# Working the Interface Between a Helical Minibinder and a PKD Domain

The surface this binder covers is a patch of strand and loop. One strand presents an isoleucine, a serine and a tryptophan in a row, followed by a lysine. Beside it lie a second strand and loops whose exposed backbone can form hydrogen bonds. So the patch offers three things at once: greasy ground, positive charge and backbone polarity.

The target is a PKD domain-containing protein from Methanosarcina. PKD domains are compact folds built from β-strands and are often found in proteins outside the cell. The binder is a 78-residue helical minibinder.

Every structure and every effect on binding described here is computed by a model that predicts the complex and scores its interface; nothing is measured.

Target sequence: MIKNAAGSNTKTIKNYITVNAAPTKPVAAFSAKPASGKVPLKVQFTDKSTGSPISWKWSFGDGRYSTVKNPAHTYSKAGKYTVSLTVKNAKGSNTKTMAGYITVSKK

Starting binder sequence: NNLVERMVDNFVDRVLELAKKGLLDEESVEIIVDIMIEIITLLGKNGVSPEVIEKVEKKFRDALQKIAKIMAKSSSHQ

A model of the two together, with the target as the first chain:
């Protein structure tokens, strides 16, 4: 009785923890600081993704890319840049795209 | 005795050496990511403990970030 109840509770708790702790398909999310400024603009991107990604791929909208988790990127030309982040884990991948996210002005 | 962790360490070491020698491009890194994901998937299917899988995921994550930084330095030269 006690062993079965203790064993059953332990198994249920382990299954719950495993399901909640196991990675689901990741959900891409990010922020940037600053999001606007004059050329040349150095932007620190910060990963805010969930689902414990293993890999990151950034598109900065200027034809350049990075696989660093939290990259710093410098925009050398004025424009509005669409930024996307693709994250992957064993359960799948997800891409977040933010149109016109970074605004870079001339001096 | 943790054969899985040793095999993963050997794989990671080999991939990092290729990166340091400048022998990886973006396509190669994408293939490496796909292999790492397949390894994690197979470990899960074969009943490897979540603790070991988490260690392997951390090793792969750390390796991919080292590769990314190595490759970013090469790109900034151009």

Two binder helices make the modelled contacts. On helix 2, Glu30 forms a salt bridge with target Lys57, Val33 lies against target Ser55, and Ile37 and Ile40 cover the target's Asn89–Ala90 stretch. On helix 3, Arg61 hydrogen-bonds to the backbone of target Pro53 and lies along target Trp56. Leu64 covers target Ile54, Gln65 hydrogen-bonds to the backbone of target Thr67 and Lys69, and Ala68 sits against target Thr67 and Val68.

Each round makes two swaps in the parent sequence, the best design so far.

## The greasy strand and its neighboring loops

Round 1 pairs p.Val33Ile with p.Lys69Tyr. Binder Val33 rests on target Ser55, while binder Lys69, on helix 3, only grazes target Val68. Carrying both swaps, the complex with the target is predicted to appear about as stable as the running best, so the parent sequence stays as it is. Ile33 still rests on Ser55, and Tyr69 now lies against Val68. Isoleucine is only slightly larger than valine and just as greasy, so it probably does much the same job.

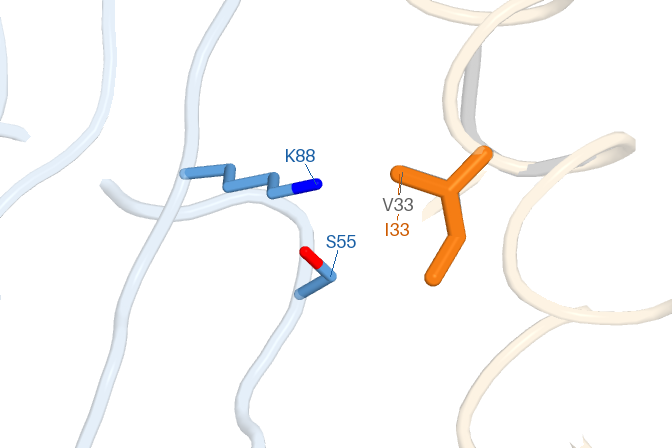
Close-up of p.Val33Ile near target Ser55 and Lys88, with the old side chain in gray, the new one in orange and the target's residues in blue. These views use one predicted model apiece and draw its polar contacts as dashes; a bond that most other predictions lack is treated as absent in the text.

Round 2 brings p.Arg61His and p.Leu64Ala, both on helix 3. Arg61 holds the backbone of target Pro53 and covers target Trp56; Leu64 covers target Ile54. The pair is predicted to be a large setback, and the parent sequence is kept. The model no longer gives a placement that can be trusted, so the new contacts cannot be read. One likely factor is size, since alanine leaves much less greasy surface than leucine to cover Ile54.

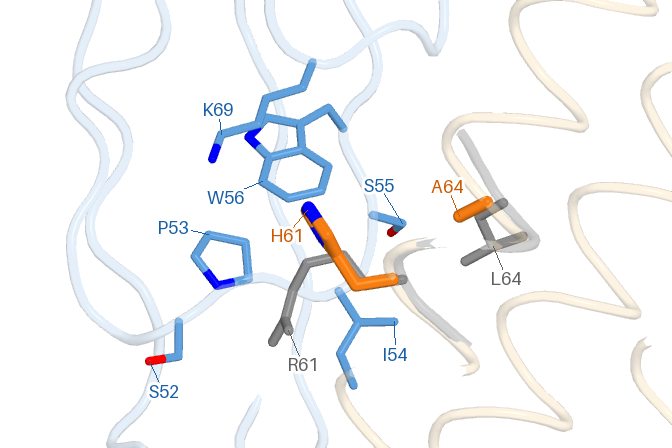
Close-up of p.Arg61His and p.Leu64Ala, laid onto the earlier design's pose, with target Pro53, Ile54 and Trp56 among the residues drawn.

Round 3 introduces p.Ile40Arg on helix 2 and p.Ala68Ile on helix 3. Ile40 touches target Ala90, and Ala68 sits against target Thr67 and Val68. With both installed, the binder is predicted to prove far inferior, and neither swap is carried forward. Again the binding pose is too uncertain to interpret. Both new side chains are bulkier than the old ones, and Arg40 also brings charge to a greasy contact, so poor fit is a reasonable guess.

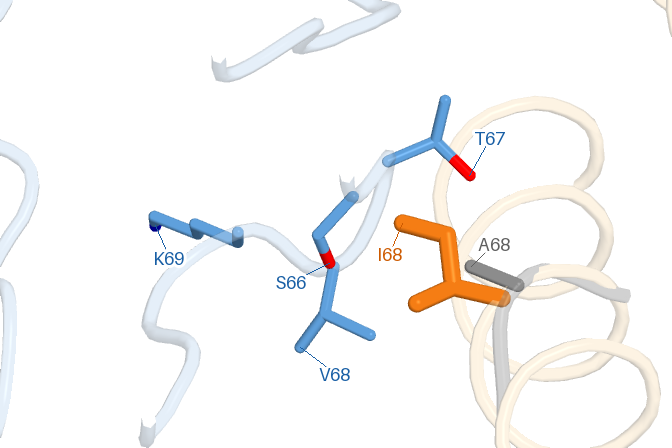
Close-up of p.Ala68Ile, laid onto the earlier design's pose, with target Thr67, Val68 and Lys69 among the residues drawn.

## Target Lys57 and the Pro53 backbone

Round 4 combines p.Glu30Asp with p.Arg61Lys. Glu30 forms the salt bridge with target Lys57; Arg61 makes its hydrogen bond to the Pro53 backbone and its contact with Trp56. Carrying this pair, the complex is predicted to appear less stable than the running best, and the parent sequence stands. Asp30 keeps the salt bridge. Lys61 still reaches Trp56 and adds Ile54, but the hydrogen bond to Pro53 is gone and the whole pose shifts. Losing that bond is the likeliest cost.

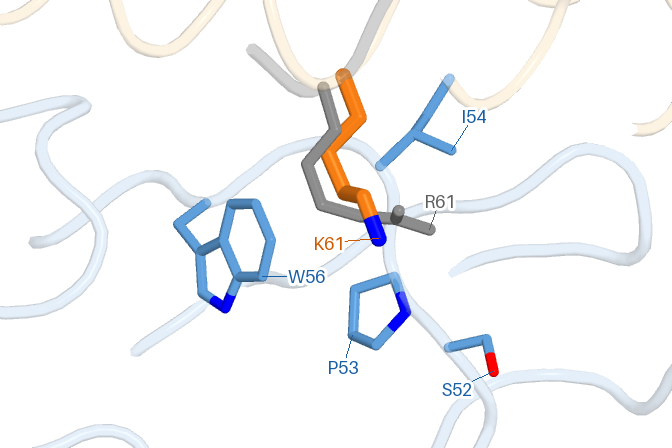
Close-up of p.Arg61Lys with target Ser52, Pro53, Ile54 and Trp56.

Round 5 tries p.Arg61Lys again, this time beside p.Glu51Lys. Glu51, on helix 3, has no lasting contact with the target, while Arg61 has the role just described. This combination is likely a large setback by the model's reckoning, and the parent sequence does not change. Lys51 makes no steady contact either. Lys61 once more touches Ile54 and Trp56 without the Pro53 hydrogen bond, which again seems the likeliest loss, though an effect of the charge reversal at position 51 cannot be excluded.

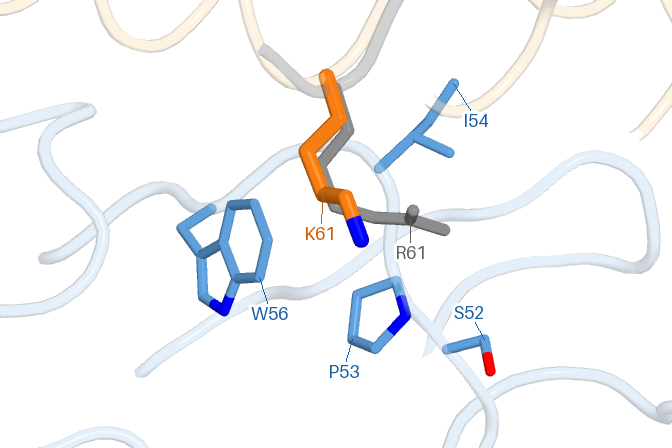
Close-up of p.Arg61Lys, from the pairing with p.Glu51Lys, with target Ser52, Pro53, Ile54 and Trp56.

## The Ala90 edge

Round 6 sets p.Glu30Asp beside p.Thr41Arg. Glu30 pairs with target Lys57, and Thr41, near the end of helix 2, makes only fleeting contact with target Ala90. With both installed, the binder is predicted to prove far superior, and both swaps enter the parent sequence. Asp30 keeps its salt bridge. Arg41 hydrogen-bonds to the backbone of Ala90 and lies against that residue, and binder Glu26 now touches Lys57 as well. Arginine's long, polar side chain probably helps at this edge, but neither swap is tested alone.

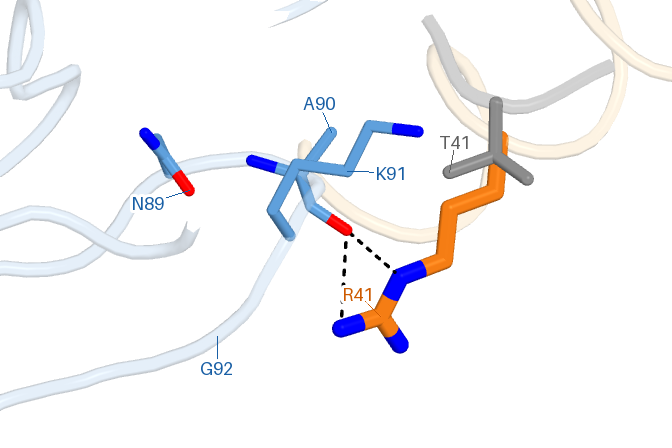
Close-up of p.Thr41Arg with target Asn89, Ala90, Lys91 and Gly92.

Round 7 makes p.Ile37Trp and p.Arg41Ala. In the new parent, Ile37 covers target Lys88 and Asn89, and Arg41 holds the Ala90 backbone. Carrying these swaps, the complex is predicted to appear far less stable than the running best, and the parent sequence is retained. The model offers no dependable arrangement of the two chains. Alanine cannot replace arginine's hydrogen bond, a plausible part of the loss; tryptophan's bulk may be another.

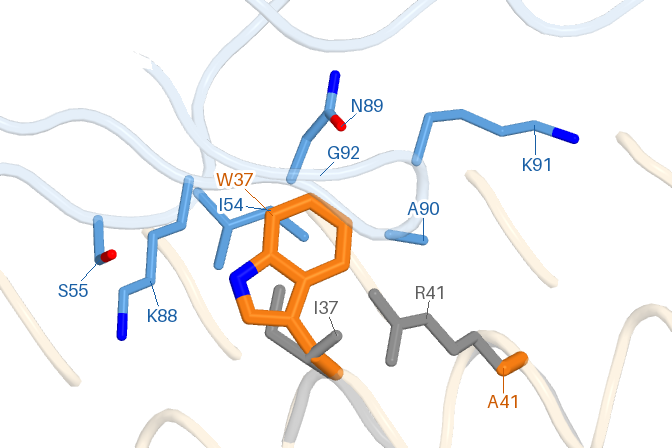
Close-up of p.Ile37Trp and p.Arg41Ala, laid onto the earlier design's pose, with target Lys88, Asn89 and Ala90 among the residues drawn.

## The charged rim of helix 2 and the Arg61 corner

Round 8 joins p.Glu26Met to p.Arg61Trp. Glu26 forms a salt bridge with target Lys57 and also touches target Tyr65; Arg61 bonds to the Pro53 backbone and covers Ile54 and Trp56. The pair is predicted to be a large setback and is not kept. No reliable pose emerges. Both swaps replace a charged side chain with an uncharged one, so lost polar contacts are the likely problem.

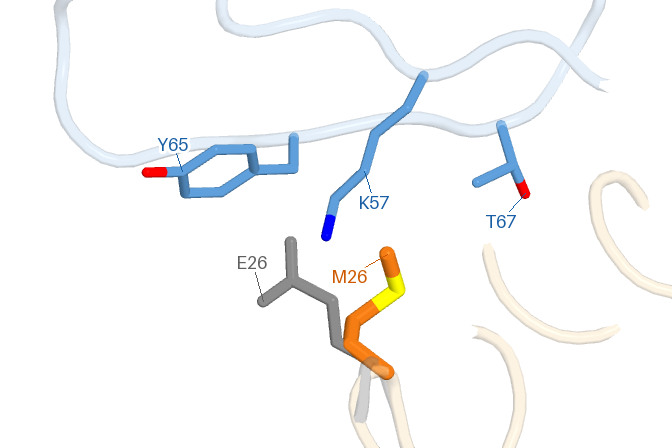
Close-up of p.Glu26Met, laid onto the earlier design's pose, with target Lys57, Tyr65 and Thr67.

Round 9 has p.Asp34Glu and p.Arg61Tyr. Asp34 forms a salt bridge with target Lys88, and Arg61 keeps its place at Pro53, Ile54 and Trp56. With the two installed, the binder is predicted to prove far inferior, and the parent sequence holds. The predicted placement is too doubtful to show what replaces the old contacts. Glutamate keeps the negative charge, so the loss of arginine is the more obvious suspect, although the longer acid may also matter.

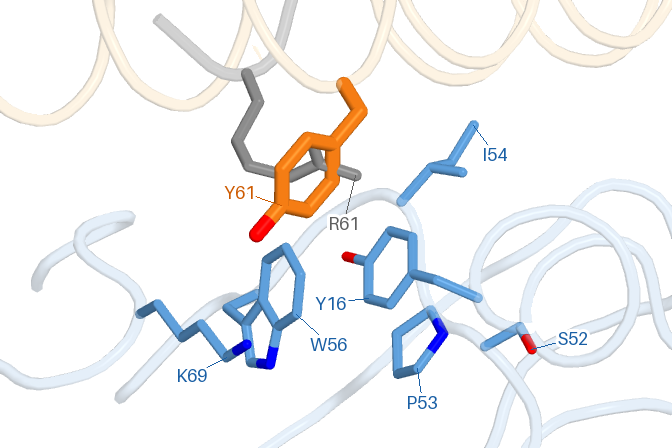
Close-up of p.Arg61Tyr with target Pro53, Ile54 and Trp56 among the residues drawn.

Round 10 turns to helix 2 alone, with p.Asp30Gly and p.Ile40Ser. Asp30 pairs with target Lys57, and Ile40 covers target Ala90. Carrying both, the complex is predicted to appear far less stable than the running best, and both swaps are dropped. The model cannot place the binder with confidence. Glycine has no charge to offer Lys57 and serine has little greasy surface for Ala90, so both old contacts are probably weakened.

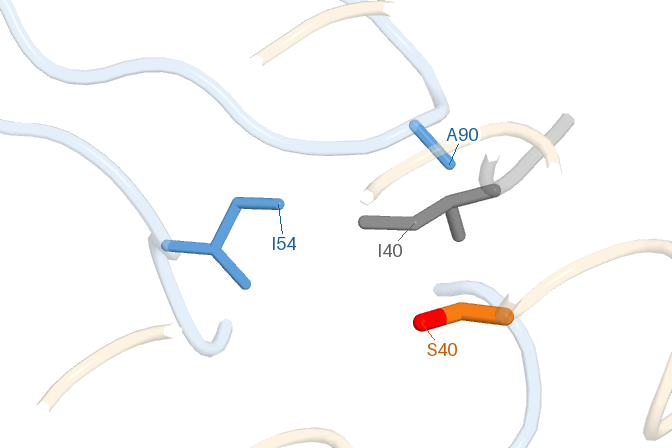
Close-up of p.Ile40Ser with target Ile54 and Ala90.

## The helix 3 ridge and the Val68 loop

Round 11 places p.Leu64Met next to p.Gln65Trp. Leu64 covers target Ile54 and Ser55, and Gln65 hydrogen-bonds to the Thr67 and Lys69 backbone while lying against Val68 and Lys69. This is likely a large setback, the model predicts, and the parent sequence remains. The new contacts cannot be made out. Methionine is a fairly close match for leucine, whereas tryptophan lacks glutamine's amide and is much larger, so position 65 looks the likelier source of trouble.

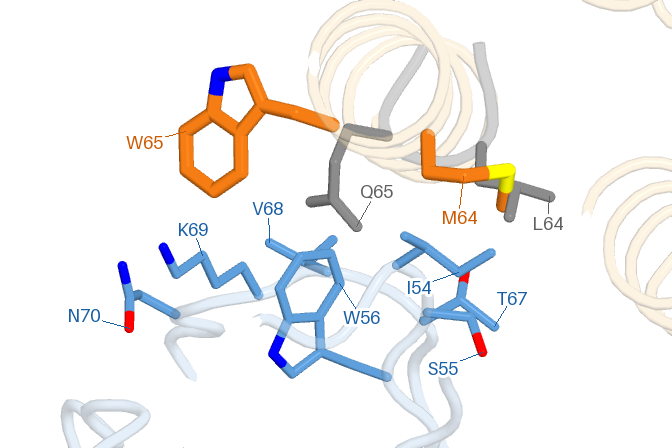
Close-up of p.Gln65Trp and p.Leu64Met with target Ile54, Thr67, Val68 and Lys69 among the residues drawn.

Round 12 offers p.Asp25Asn, in the loop before helix 2, and p.Ala72Glu, toward the end of helix 3. Neither old residue has a steady contact with the target. With both installed, the binder is predicted to prove superior, and both swaps join the parent sequence. Asn25 lightly touches target Tyr65, and Glu72 brushes target Val68 and Ala72. Such slight contacts do not really explain the gain, and nothing separates the two swaps.

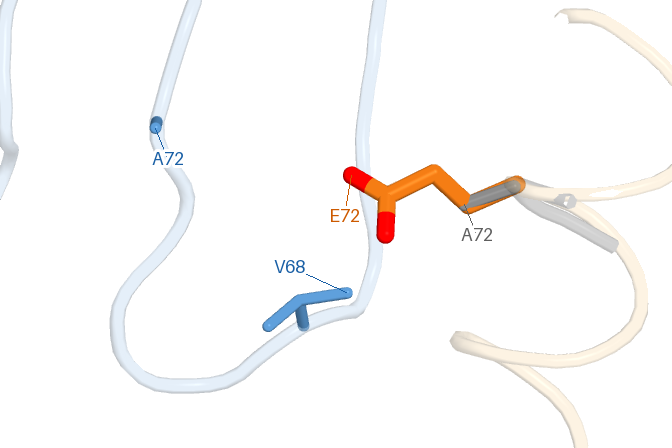
Close-up of p.Ala72Glu with target Val68 and Ala72.

Round 13 matches p.Phe60Ile with p.Gln65Asn. Phe60, on helix 3, scarcely meets target Ile54, while Gln65 has its two backbone hydrogen bonds and its cover over Val68 and Lys69. Carrying these swaps, the complex is predicted to appear far less stable than the running best, and the parent sequence is unchanged. Ile60 makes firmer contact with Ile54, but Asn65 has no lasting contact at all. Asparagine has the same amide on a shorter side chain, so it probably falls short.

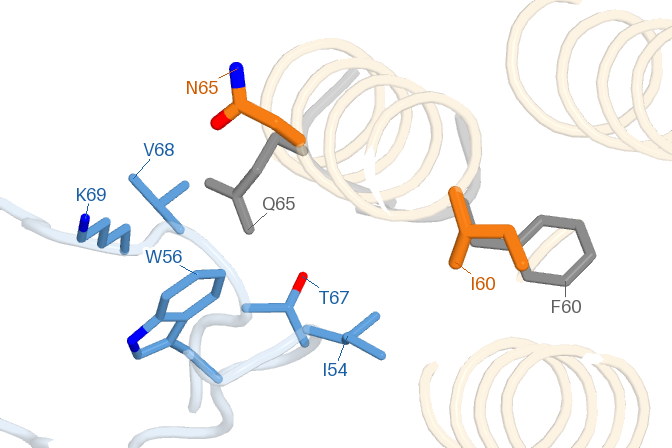
Close-up of p.Gln65Asn and p.Phe60Ile with target Ile54, Thr67, Val68 and Lys69 among the residues drawn.

## Both helices across the patch

Round 14 pairs p.Glu26Val with p.Arg61Phe. Glu26 bridges to target Lys57 and touches Tyr65; Arg61 bonds to the Pro53 backbone and covers Trp56. The model predicts a large setback, and neither swap is kept. Val26 still touches Lys57 and Tyr65, and Phe61 still covers Trp56. Binder Asp30 and Val33 gain contacts with target Lys88, yet Gln65 loses its bond to Thr67 and its cover over Val68 and Lys69. Greasy contact alone probably cannot stand in for the lost polar ones.

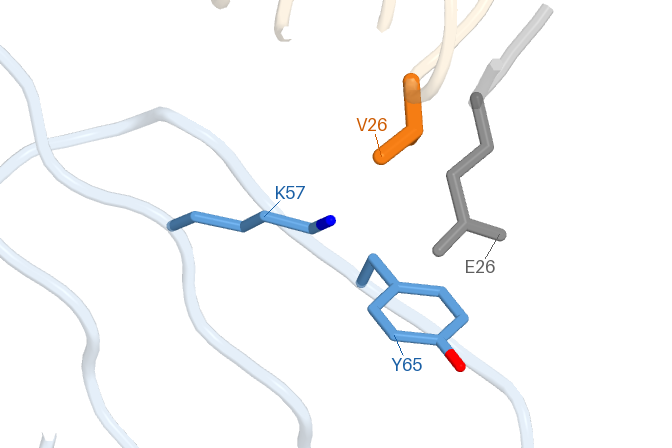
Close-up of p.Glu26Val with target Lys57 and Tyr65.

Round 15 has p.Ile37Leu and p.Arg61Ala. Ile37 covers target Lys88 and Asn89, and Arg61 serves Pro53 and Trp56. With both installed, the binder is predicted to prove inferior, and the parent sequence stays. Leu37 keeps its old contacts and adds Ile54. Ala61 reaches only Ile54, and Glu26 loses touch with Tyr65. The likely cost is again arginine's hydrogen bond, which alanine cannot make.

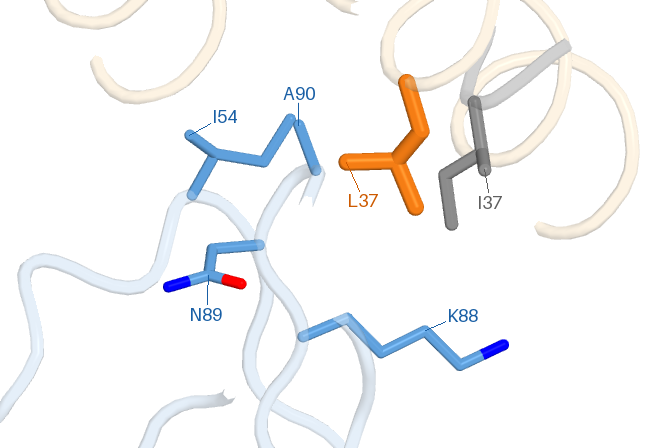
Close-up of p.Ile37Leu with target Ile54, Lys88, Asn89 and Ala90.

Round 16 couples p.Glu26Leu and p.Arg61His, replacing the same Lys57 salt bridge and Pro53 hydrogen bond. Carrying the pair, the complex is predicted to appear far less stable than the running best, and both swaps are set aside. Leu26 still touches Lys57 and Tyr65, and His61 covers Ile54 and Trp56. Binder His77 gains a hydrogen bond to target Arg64, while Leu64 loses Ile54. The two lost polar contacts are the probable reason.

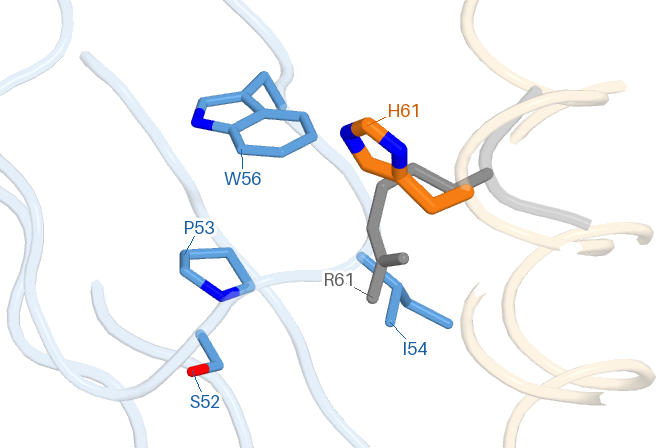
Close-up of p.Arg61His with target Ser52, Pro53, Ile54 and Trp56.

Round 17 tests p.Arg41Val with p.Gln65Leu. Arg41 holds the Ala90 backbone, and Gln65 holds the backbone of Thr67 and Lys69. The pair is likely a large setback in the model's prediction, and the parent sequence persists. No trustworthy pose is available. Neither valine nor leucine can form side-chain hydrogen bonds, so both anchors are presumably lost.

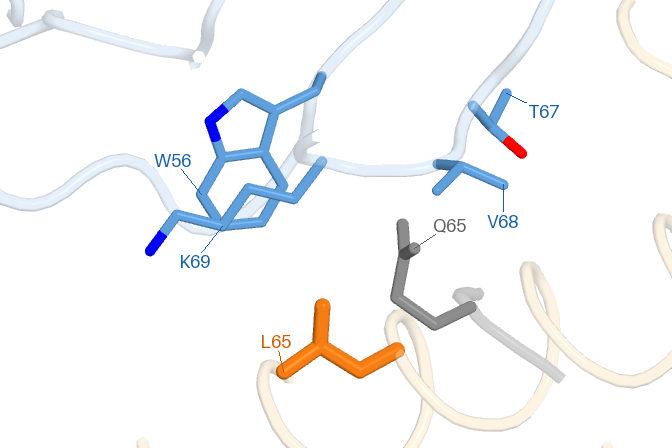
Close-up of p.Gln65Leu with target Trp56, Thr67, Val68 and Lys69.

Round 18 combines p.Arg41Asp and p.Leu64Tyr. Arg41 grips Ala90, and Leu64 covers Ile54 and Ser55. With both installed, the binder is predicted to prove far inferior, and the parent sequence is not altered. Tyr64 gains ground, touching Ile54, Ser55, Trp56 and Thr67 and bonding to the backbone of the last two, and Arg61 adds a bond to the Ser52 backbone. But Asp41 has no steady contact, and Gln65 loses both its hydrogen bonds. Those losses probably outweigh the gains.

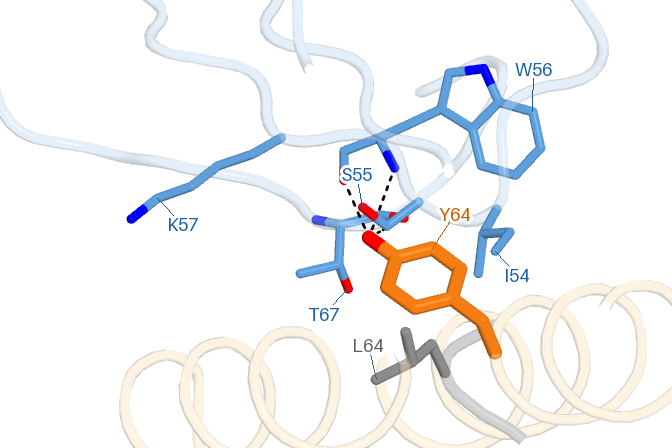
Close-up of p.Leu64Tyr with target Ile54, Ser55, Trp56, Lys57 and Thr67.

## The finished interface

The best design carries p.Asp25Asn, p.Glu30Asp, p.Thr41Arg and p.Ala72Glu, and is predicted to be far better than the starting binder.

Final binder sequence: NNLVERMVDNFVDRVLELAKKGLLNEESVDIIVDIMIEIIRLLGKNGVSPEVIEKVEKKFRDALQKIAKIMEKSSSHQ

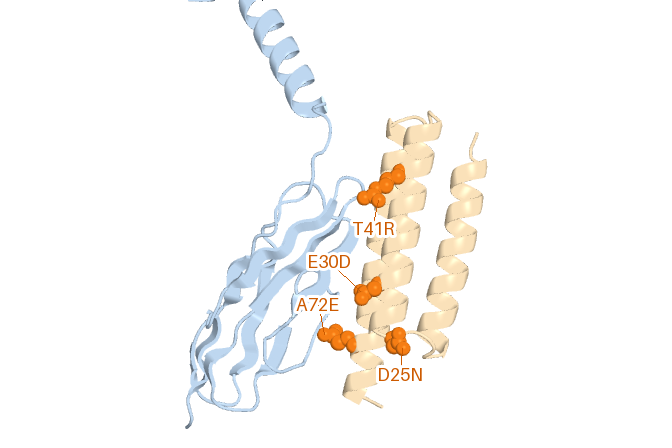
The whole final complex, with the target in pale blue, the binder in pale orange and the side chains that differ from the start as orange spheres.

## What this target wants from a binder

The predictions favor polar side chains that reach the target's backbone. At binder position 61, Arg is favored: Lys, His, Trp, Tyr, Phe and Ala all come with worse predictions, though always beside another swap. At 65, Gln is favored; Trp and Leu lack its amide, and Asn is shorter. At 41, Arg arrives with a large predicted gain, and Ala, Val and Asp each accompany a large loss.

The target's lysines call for acids. Asp or Glu at 30 can pair with Lys57, and the one pairing without an acid there fares far worse. Glu26 and Asp34 appear useful too, but every test of them also changes Arg61, so their own weight is unknown.

Between these anchors, the surface favors greasy side chains of moderate size: Val or Ile at 33, Ile at 37 and 40, Leu at 64, and small Ala at 68. Leu at 37 keeps its contacts, so it is not clearly at fault. Asn25 and Glu72 come with a predicted gain that their light contacts leave unexplained.

What to avoid, on these predictions, is trading a backbone hydrogen bond for grease or bulk, removing the acid that faces Lys57, or counting new contacts without checking which older ones disappear.